The target is an HTH hxlR-type domain-containing protein from Bacteroidota: MNKRLVVIFWLVKIYFMEKSIELEEPITARRCSESLSSVEDAIYVIGGKWKLKIIISLQENGSIRFNELQRIVVGISARVLSNELKDLELNGFVKRIVHSEQTPVVVEYISTNYSKTLKTVIMALSEWGRIHKNNIREDVFENK

The starting minibinder is: MLTPKEEILLAVARAIEAGEDDDDAEALFYALAQDDEDGELAKMPGREVIRALRRYLRWRRRQQ

Here is the predicted structure of the unmutated complex.
């Protein structure tokens, strides 16, 4: 996280300094570089094995207790789930709610309104995943 | 006065006393460990923590 923020601030400073340069970068190269940088930012925030699965699970189920969420996201350990939820909360996709008045204490999670900005990303990944799975299955059948 | 770490561990111990199994107790431990400001609890092996809490609770019952 800190490494990524430092790089982003440094790139912004270079960009503003270069606005006073008389020569401009080629548009094609700059567009490719900006596109790659945006994909990297997205992967940094929502990438990995678990984050999108957690977001989808919360969006489908509303407010969920931590241990119930762990059971829905099959295969995740409690330690990994806690770390993933902390990251998702820091980036504004998830809210943690502690009911310390209960005995035993209950910890719940909800998705935020901001997490809805991921709908088109999730839909695109789902469609591409379906297409890719079909291609692999066709290759296996043809090789038999 | 209880430290924040001790408050977290006590909350998990109370869940064990209420009948939570090791899986649910470990889940609660990691869910509450996010409140540990230096992050040391989140690094601990949760099963070892639950085992230690069960030993403590057994010892405490014998003192009563």
């Amino acid at each position: 996280m800190n490494k990524r923020l430092v790089v982003i601030f440094w790139l912004v400073k270079i960009y503003f300094m270069e606005k006073s340069i008389e020569l401009e970068e080629p548009i094609t190269a700059r567009r490719c570089s900006e596109s790659l940088s945006s994909v990297e930012d997205a992967i940094y925030v929502i990438g990995g094995k678990w984050k999108l699965k957690i977001i989808i699970s919360l969006q489908e189920n509303g407010s969920i207790r931590f241990n119930e969420l762990q059971r829905i996201v099959v295969g995740i350990s409690a330690r990994v789930l806690s770390n993933e939820l902390k990251d998702l909360e820091l980036n504004g996709f998830v809210k943690r709610i502690v009911h310390s008045e209960q005995t035993p204490v209950v910890v719940e999670y909800i998705s935020t309104n901001y997490s809805k900005t991921l709908k088109t990303v999730i839909m695109a990944l789902s469609e591409w995943g379906r297409i890719h799975k079909n291609n692999i299955r066709e290759d296996v059948f043809e090789n038999k | 006065m209880l430290t924040p770490k001790e408050e977290i561990l006590l909350a998990v111990a109370r869940a064990i006393e209420a009948g939570e199994d090791d899986d649910d107790a470990e889940a609660l431990f990691y869910a509450l460990a996010q409140d540990d400001e230096d992050g040391e609890l989140a690094k601990m092996p949760g099963r070892e923590v639950i085992r230690a809490l069960r030993r403590y609770l057994r010892w405490r019952r014998r003192q009563q």

The binder lays its second helix across target helices bearing Phe66, Asn67, Arg79 and Ser82, and strands bearing Arg96 and Val107. Its first helix meets a target loop at Pro104. The binder has 64 residues, so every higher number belongs to the target. All structures and binding effects here are computed, not measured. Each mutant is compared with the template, the best design so far.

Problem: Tyr30, in helix 2, rests against Ala78 and Arg79 and makes a backbone hydrogen bond to Ser82. Does Y30F improve recognition of the target?

Solution: Yes, predicted recognition improves, and this becomes the template. Phe30 keeps those contacts, and Met44 gains a backbone hydrogen bond to Arg79. The ring apparently suffices, while the hydroxyl may be awkward to accommodate.

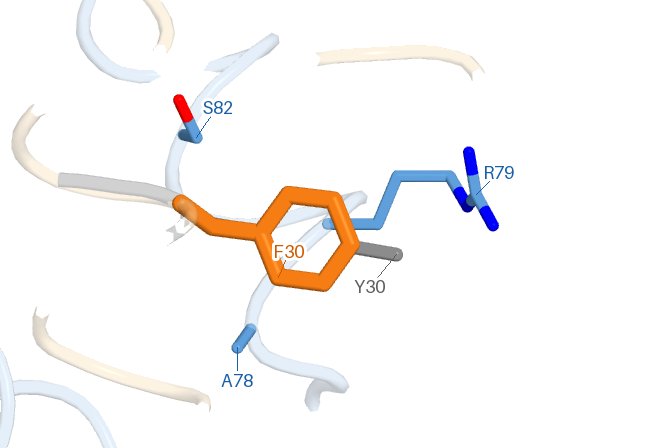
Y30F, with the old side chain gray, the new one orange, and target Ala78, Arg79 and Ser82 blue. The close-ups each come from a single predicted structure, whose polar contacts are dashed; a bond that most other predictions lack is treated as absent in the text.

Problem: Ala27, in helix 2, sits against Phe66 and Asn67. What is the expected effect of A27S?

Solution: Essentially none is expected, and the template stays. Ser27 adds a hydrogen bond to Gln70, which perhaps only repays the cost of taking its hydroxyl out of water.

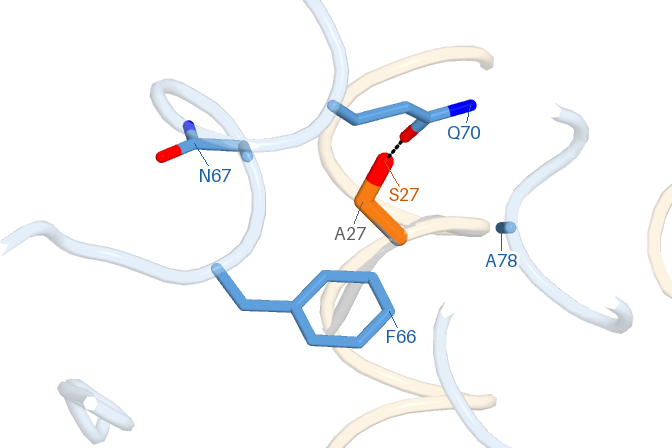
A27S with target Phe66, Asn67 and Gln70.

Problem: Leu32, in helix 2, contacts Val107, and loop residue Lys43 makes a backbone hydrogen bond to Arg79. Does combining L32D and K43E with A27S and F30N hurt binding?

Solution: Yes, predicted binding suffers badly, and no reliable pose emerges. Since A27S alone is neutral, the loss of two hydrophobic side chains is a plausible cause, though K43E may contribute.

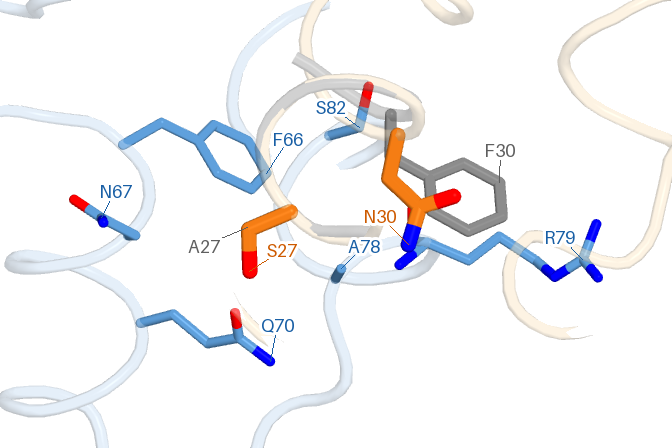
A27S and F30N with target Phe66, Asn67, Ala78 and Arg79.

Problem: In helix 2, Leu28 grazes Val105 and Val107, and Asp35 forms a salt bridge with Arg96. Further along, Pro45 and Gly46 brush Arg79. Do L28F, D35E, P45Q and G46E improve recognition?

Solution: No, predicted recognition worsens greatly, and the binder cannot be placed with confidence. Replacing proline and glycine may disturb the turn into helix 3, but no substitution is isolated.

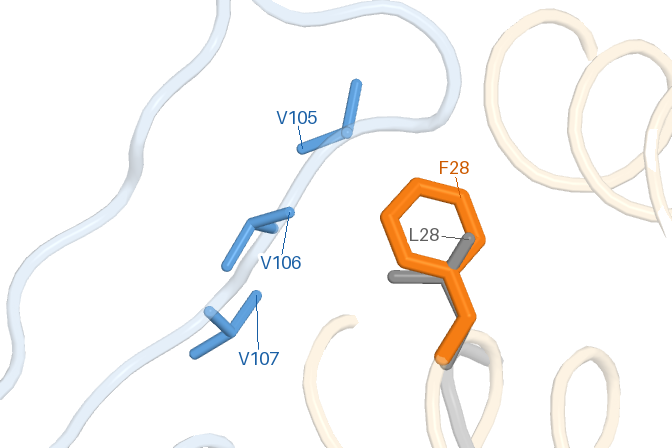
L28F with target Val105, Val106 and Val107.

Problem: Ala18, in helix 1, just reaches Pro104, and Lys43 has its backbone bond to Arg79. What should we expect from A18V with K43H?

Solution: The pair is expected to enhance binding, and both enter the template. Val18 settles against Pro104 and Leu28 against Val105, although His43 loses the Arg79 bond and Gln34 loses one to Tyr109. Better hydrophobic packing probably outweighs these losses.

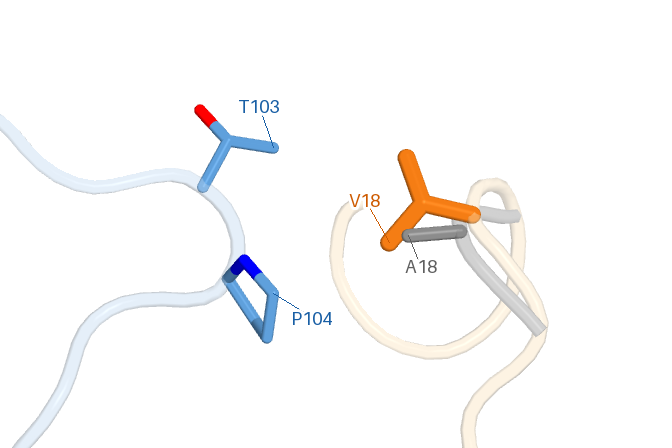
A18V with target Thr103 and Pro104.

Problem: In helix 1, Arg14 has no lasting target contact and Ala15 meets Pro104. In helix 2, Ala31 lies against Phe66 and Val107 with a backbone bond to Arg96, while Gln34 hydrogen-bonds to Ser82 and touches Lys86 and Arg96. Do R14G, A15I, A31Y and Q34Y hurt binding?

Solution: Yes, modelled binding suffers severely, with no dependable pose. Bulkier side chains may crowd the interface, and glycine may weaken helix 1.

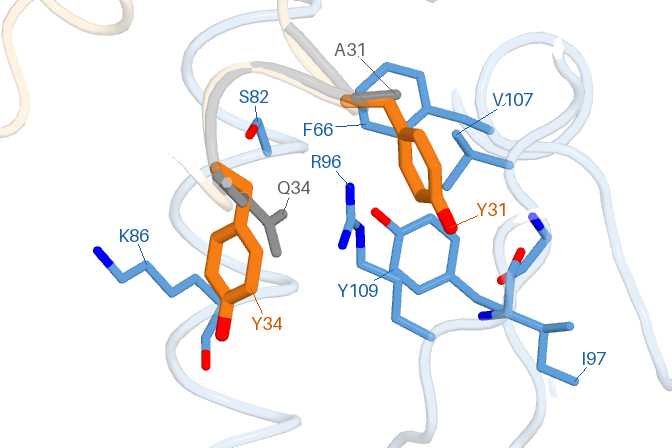
Q34Y and A31Y with target Phe66, Ser82, Arg96 and Val107.

Problem: Ala27 and Gln34 hold the contacts already described. In the loop, Glu37 has no steady target partner and His43 skims Arg79. Do A27S, Q34P, E37P and H43Q improve recognition?

Solution: Yes, predicted recognition improves, and all four join the template. Ser27 bonds to Gln70, and Gln43 restores the backbone bond to Arg79. Pro34 keeps only the Arg96 contact, and Pro37 makes none. The prolines may stiffen the end of helix 2 and its loop, but the credit belongs to the set.

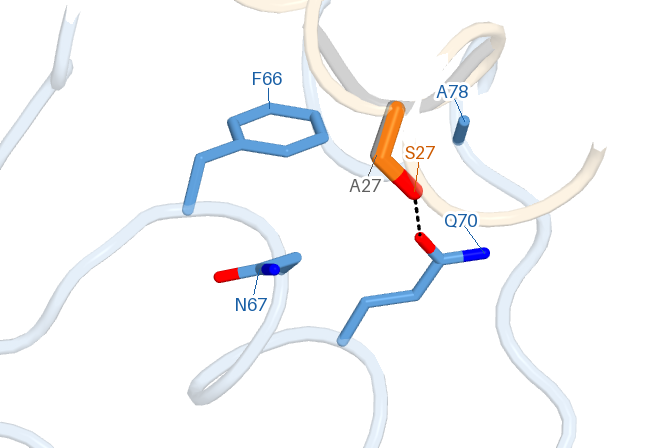
A27S with target Phe66, Asn67, Gln70 and Ala78.

Problem: Phe30 covers Ala78 and Arg79, Leu32 meets Val107, Asp35 pairs with Arg96, and Pro45 grazes Arg79. What is the expected effect of F30L, L32F, D35N and P45L?

Solution: They are expected to diminish binding greatly, and the pose becomes uncertain. Reshaping two hydrophobic contacts while removing a salt bridge's negative charge could explain this.

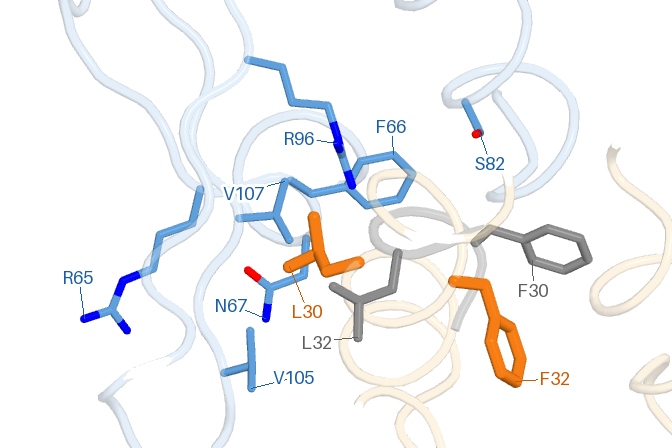
F30L and L32F with target Phe66, Ser82 and Val107.

Problem: In the present template, Val18 only lightly touches Thr103 and Pro104. Before we order V18R, does it hurt binding?

Solution: Yes, predicted binding suffers. Arg18 leans on Thr103, but Glu20, in the binder's adjoining loop, loses its contact with Pro104. A long, charged side chain seems to disturb the local fit.

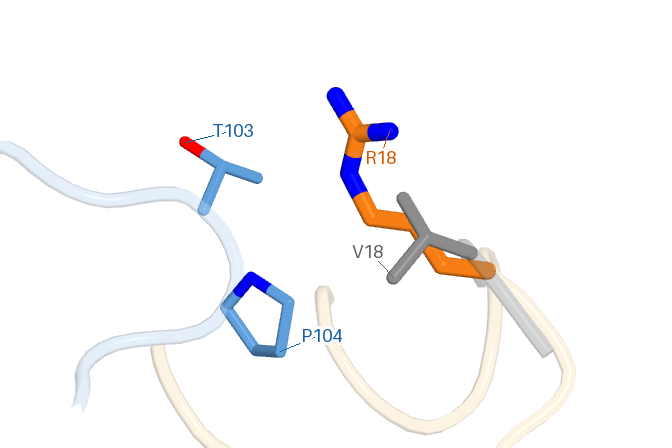
V18R with target Thr103 and Pro104.

Problem: Val18 borders Pro104, Leu32 contacts Val107, and loop residues Ala42 and Met44 make backbone bonds to Arg79. Do V18A, L32A, A42V and M44Q improve recognition?

Solution: No, computed recognition worsens sharply, leaving no convincing pose. The alanines probably remove useful packing, and branched valine may distort the loop.

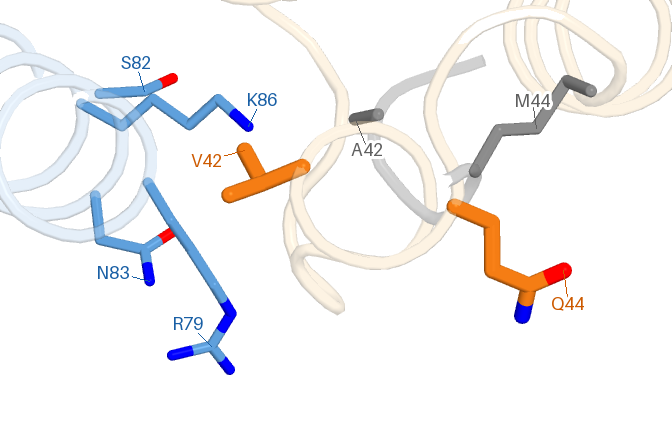
A42V and M44Q with target Arg79, Ser82 and Asn83.

Problem: Ser27 touches Phe66 and Asn67 and bonds to Gln70, while Phe30 and Ala42 engage Arg79. Arg47, in helix 3, has no stable target contact. What should S27A, F30Y, A42F and R47E do?

Solution: They are expected to diminish binding greatly. Tyr30 keeps its position's contacts and Phe42 adds one with Asn83, but Ala27 retains only Phe66, and Gln43 and Met44 lose their bonds to Arg79. That loosened grip likely matters, and the Met44 bond is also missing from the Tyr30 starting design.

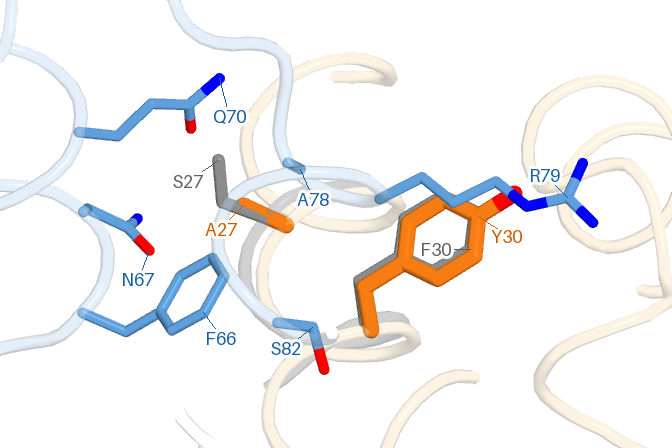
F30Y and S27A with target Phe66, Gln70 and Arg79.

Problem: Leu2, near the binder's N terminus, has no regular target partner, and Val18 skims Thr103 and Pro104. Does L2M with V18R hurt binding?

Solution: Yes, modelled binding suffers. Arg18 again meets Thr103 as Glu20 leaves Pro104, and Leu28 also leaves Val105. Arginine is the likely cause, given its effect alone.

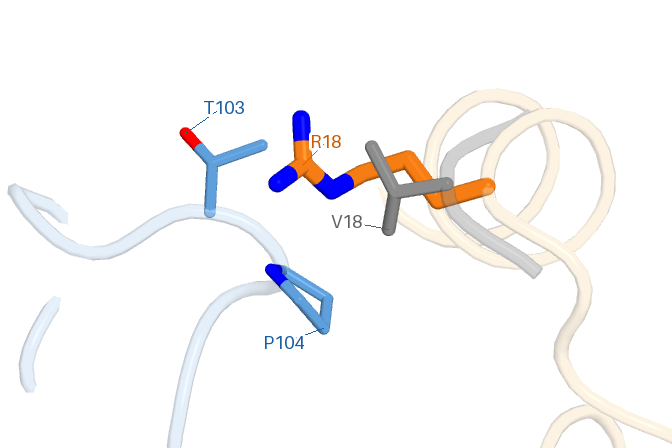
V18R with target Thr103 and Pro104.

Problem: Phe30 lies against Ala78 and Arg79, with a backbone bond to Ser82. Does F30W improve recognition?

Solution: No, predicted recognition is far worse. Trp30 adds packing against Phe66 and Ser82, but the binder shifts. Asp24 loses its salt bridge with Arg71, Ser27 its bond to Gln70, and Pro34 its contact with Arg96. The larger ring appears to lever helix 2 out of place.

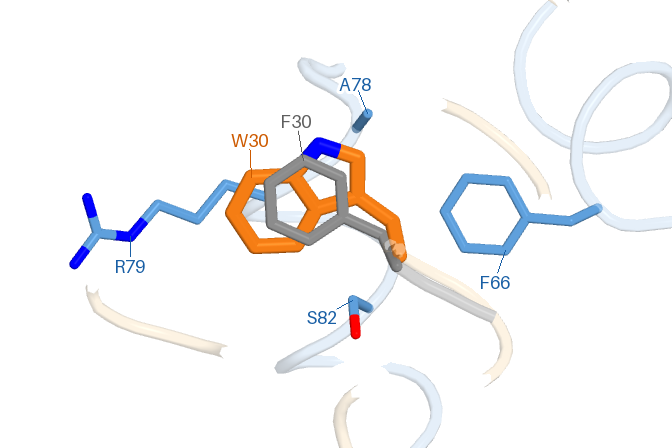
F30W with target Phe66, Ala78, Arg79 and Ser82.

Problem: Glu7 and Leu10, in helix 1, lack steady target contacts, while Phe30 and Gln43 engage Arg79. What is the expected effect of E7Q, L10E, F30Y and Q43E?

Solution: Much weaker binding is expected, with no trustworthy pose. F30Y reverses an earlier gain, and a charge replacing Leu10 might destabilize the fold, but their shares are unknown.

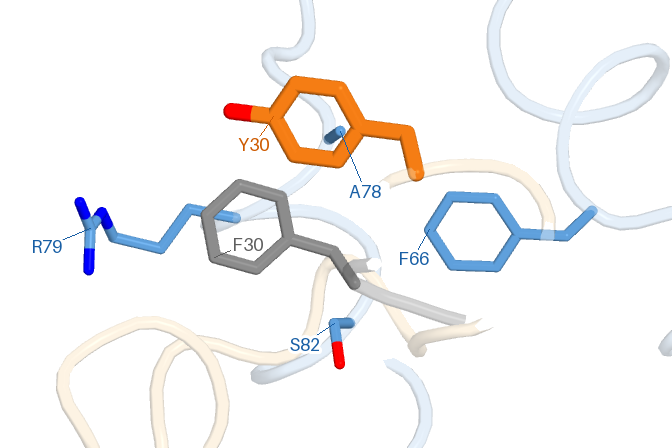
F30Y with target Ala78, Arg79 and Ser82.

Problem: Glu20 touches Pro104, Ala31 fits against Phe66 and Val107, Asp35 pairs with Arg96, and Gln43 bonds to Arg79. Do E20D, A31P, D35N and Q43M hurt binding?

Solution: Yes, predicted binding suffers heavily, and the binder finds no clear placement. Proline within helix 2 and the loss of Asp35's charge are both plausible causes.

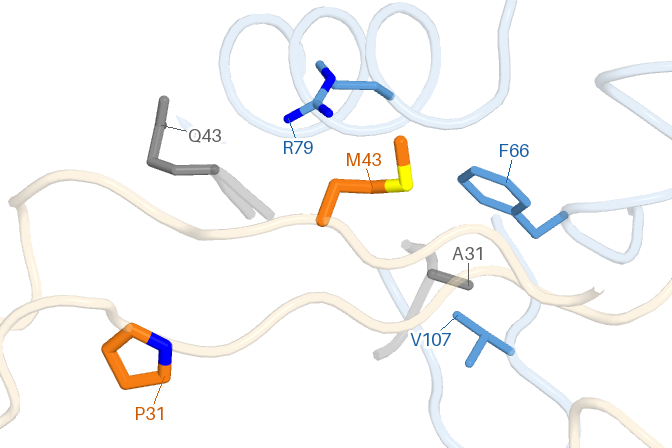
A31P and Q43M with target Phe66, Arg79 and Val107.

Problem: Glu20 rests on Pro104. Does E20P improve recognition?

Solution: No, predicted recognition worsens. Pro20 makes no lasting target contact, perhaps because it lacks the reach or constrains the loop.

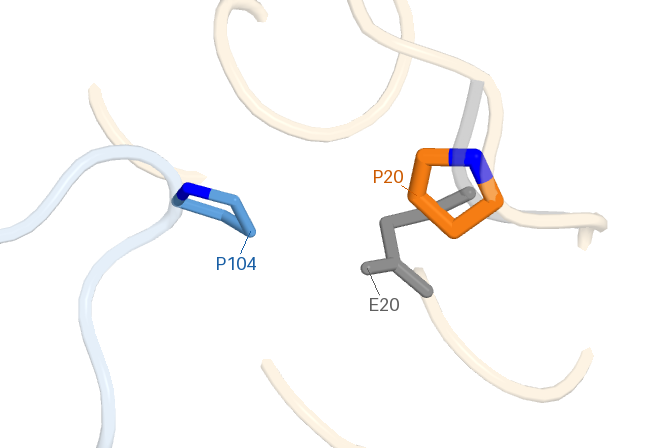
E20P with target Pro104.

Problem: Glu20 contacts Pro104, while Leu57, in helix 3, has no consistent target partner. What should we expect from E20Y with L57V?

Solution: Binding is expected to be about the same, so the template stays. Tyr20 preserves the Pro104 contact, though Leu28 loses Val105. Position 20 seems to need reach more than charge.

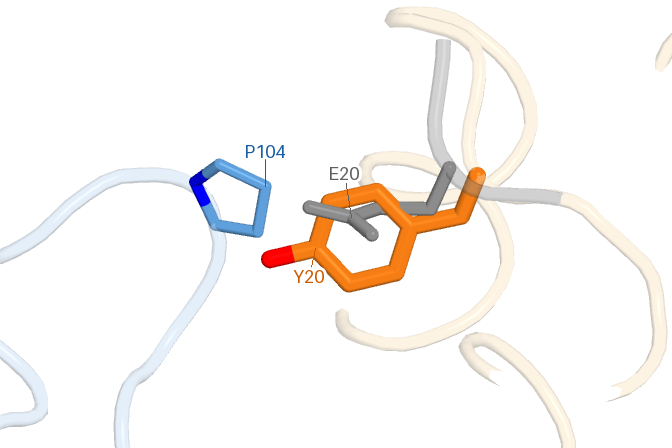
E20Y with target Pro104.

The best design carries A18V, A27S, Y30F, Q34P, E37P and K43Q. It has a confidently modelled interface and is predicted to bind far better than the start: MLTPKEEILLAVARAIEVGEDDDDAESLFFALAPDDPDGELAQMPGREVIRALRRYLRWRRRQQ

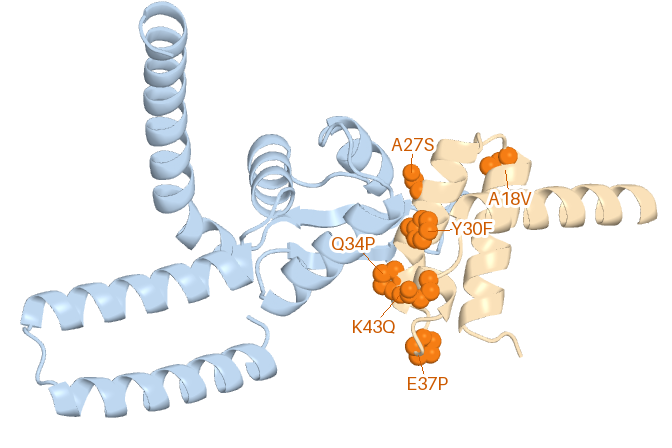
The final complex, with the target pale blue, the binder pale orange, and side chains that differ from the start as orange spheres.

What does this target want? The predictions favor a closely fitting helix 2, with phenylalanine at 30 against Ala78 and Arg79, small Ala31 against Phe66 and Val107, and leucines at 28 and 32 against Val105 and Val107. Flanking these, Asp24 and Asp35 pair with Arg71 and Arg96. Position 27 accepts alanine or serine, and proline fits at 34. The preferences at 24, 28, 31, 32, 34 and 35 are less certain, since none is varied alone.

Beside that helix, the predictions favor a loop at 42 to 44 that holds Arg79 through backbone bonds, with Ala15, Val18 and a sufficiently long residue 20 near Pro104. They disfavor tryptophan or tyrosine at 30, arginine at 18, proline at 20, and combinations that strip or crowd the hydrophobic face. An added contact is of little use if it displaces those already there.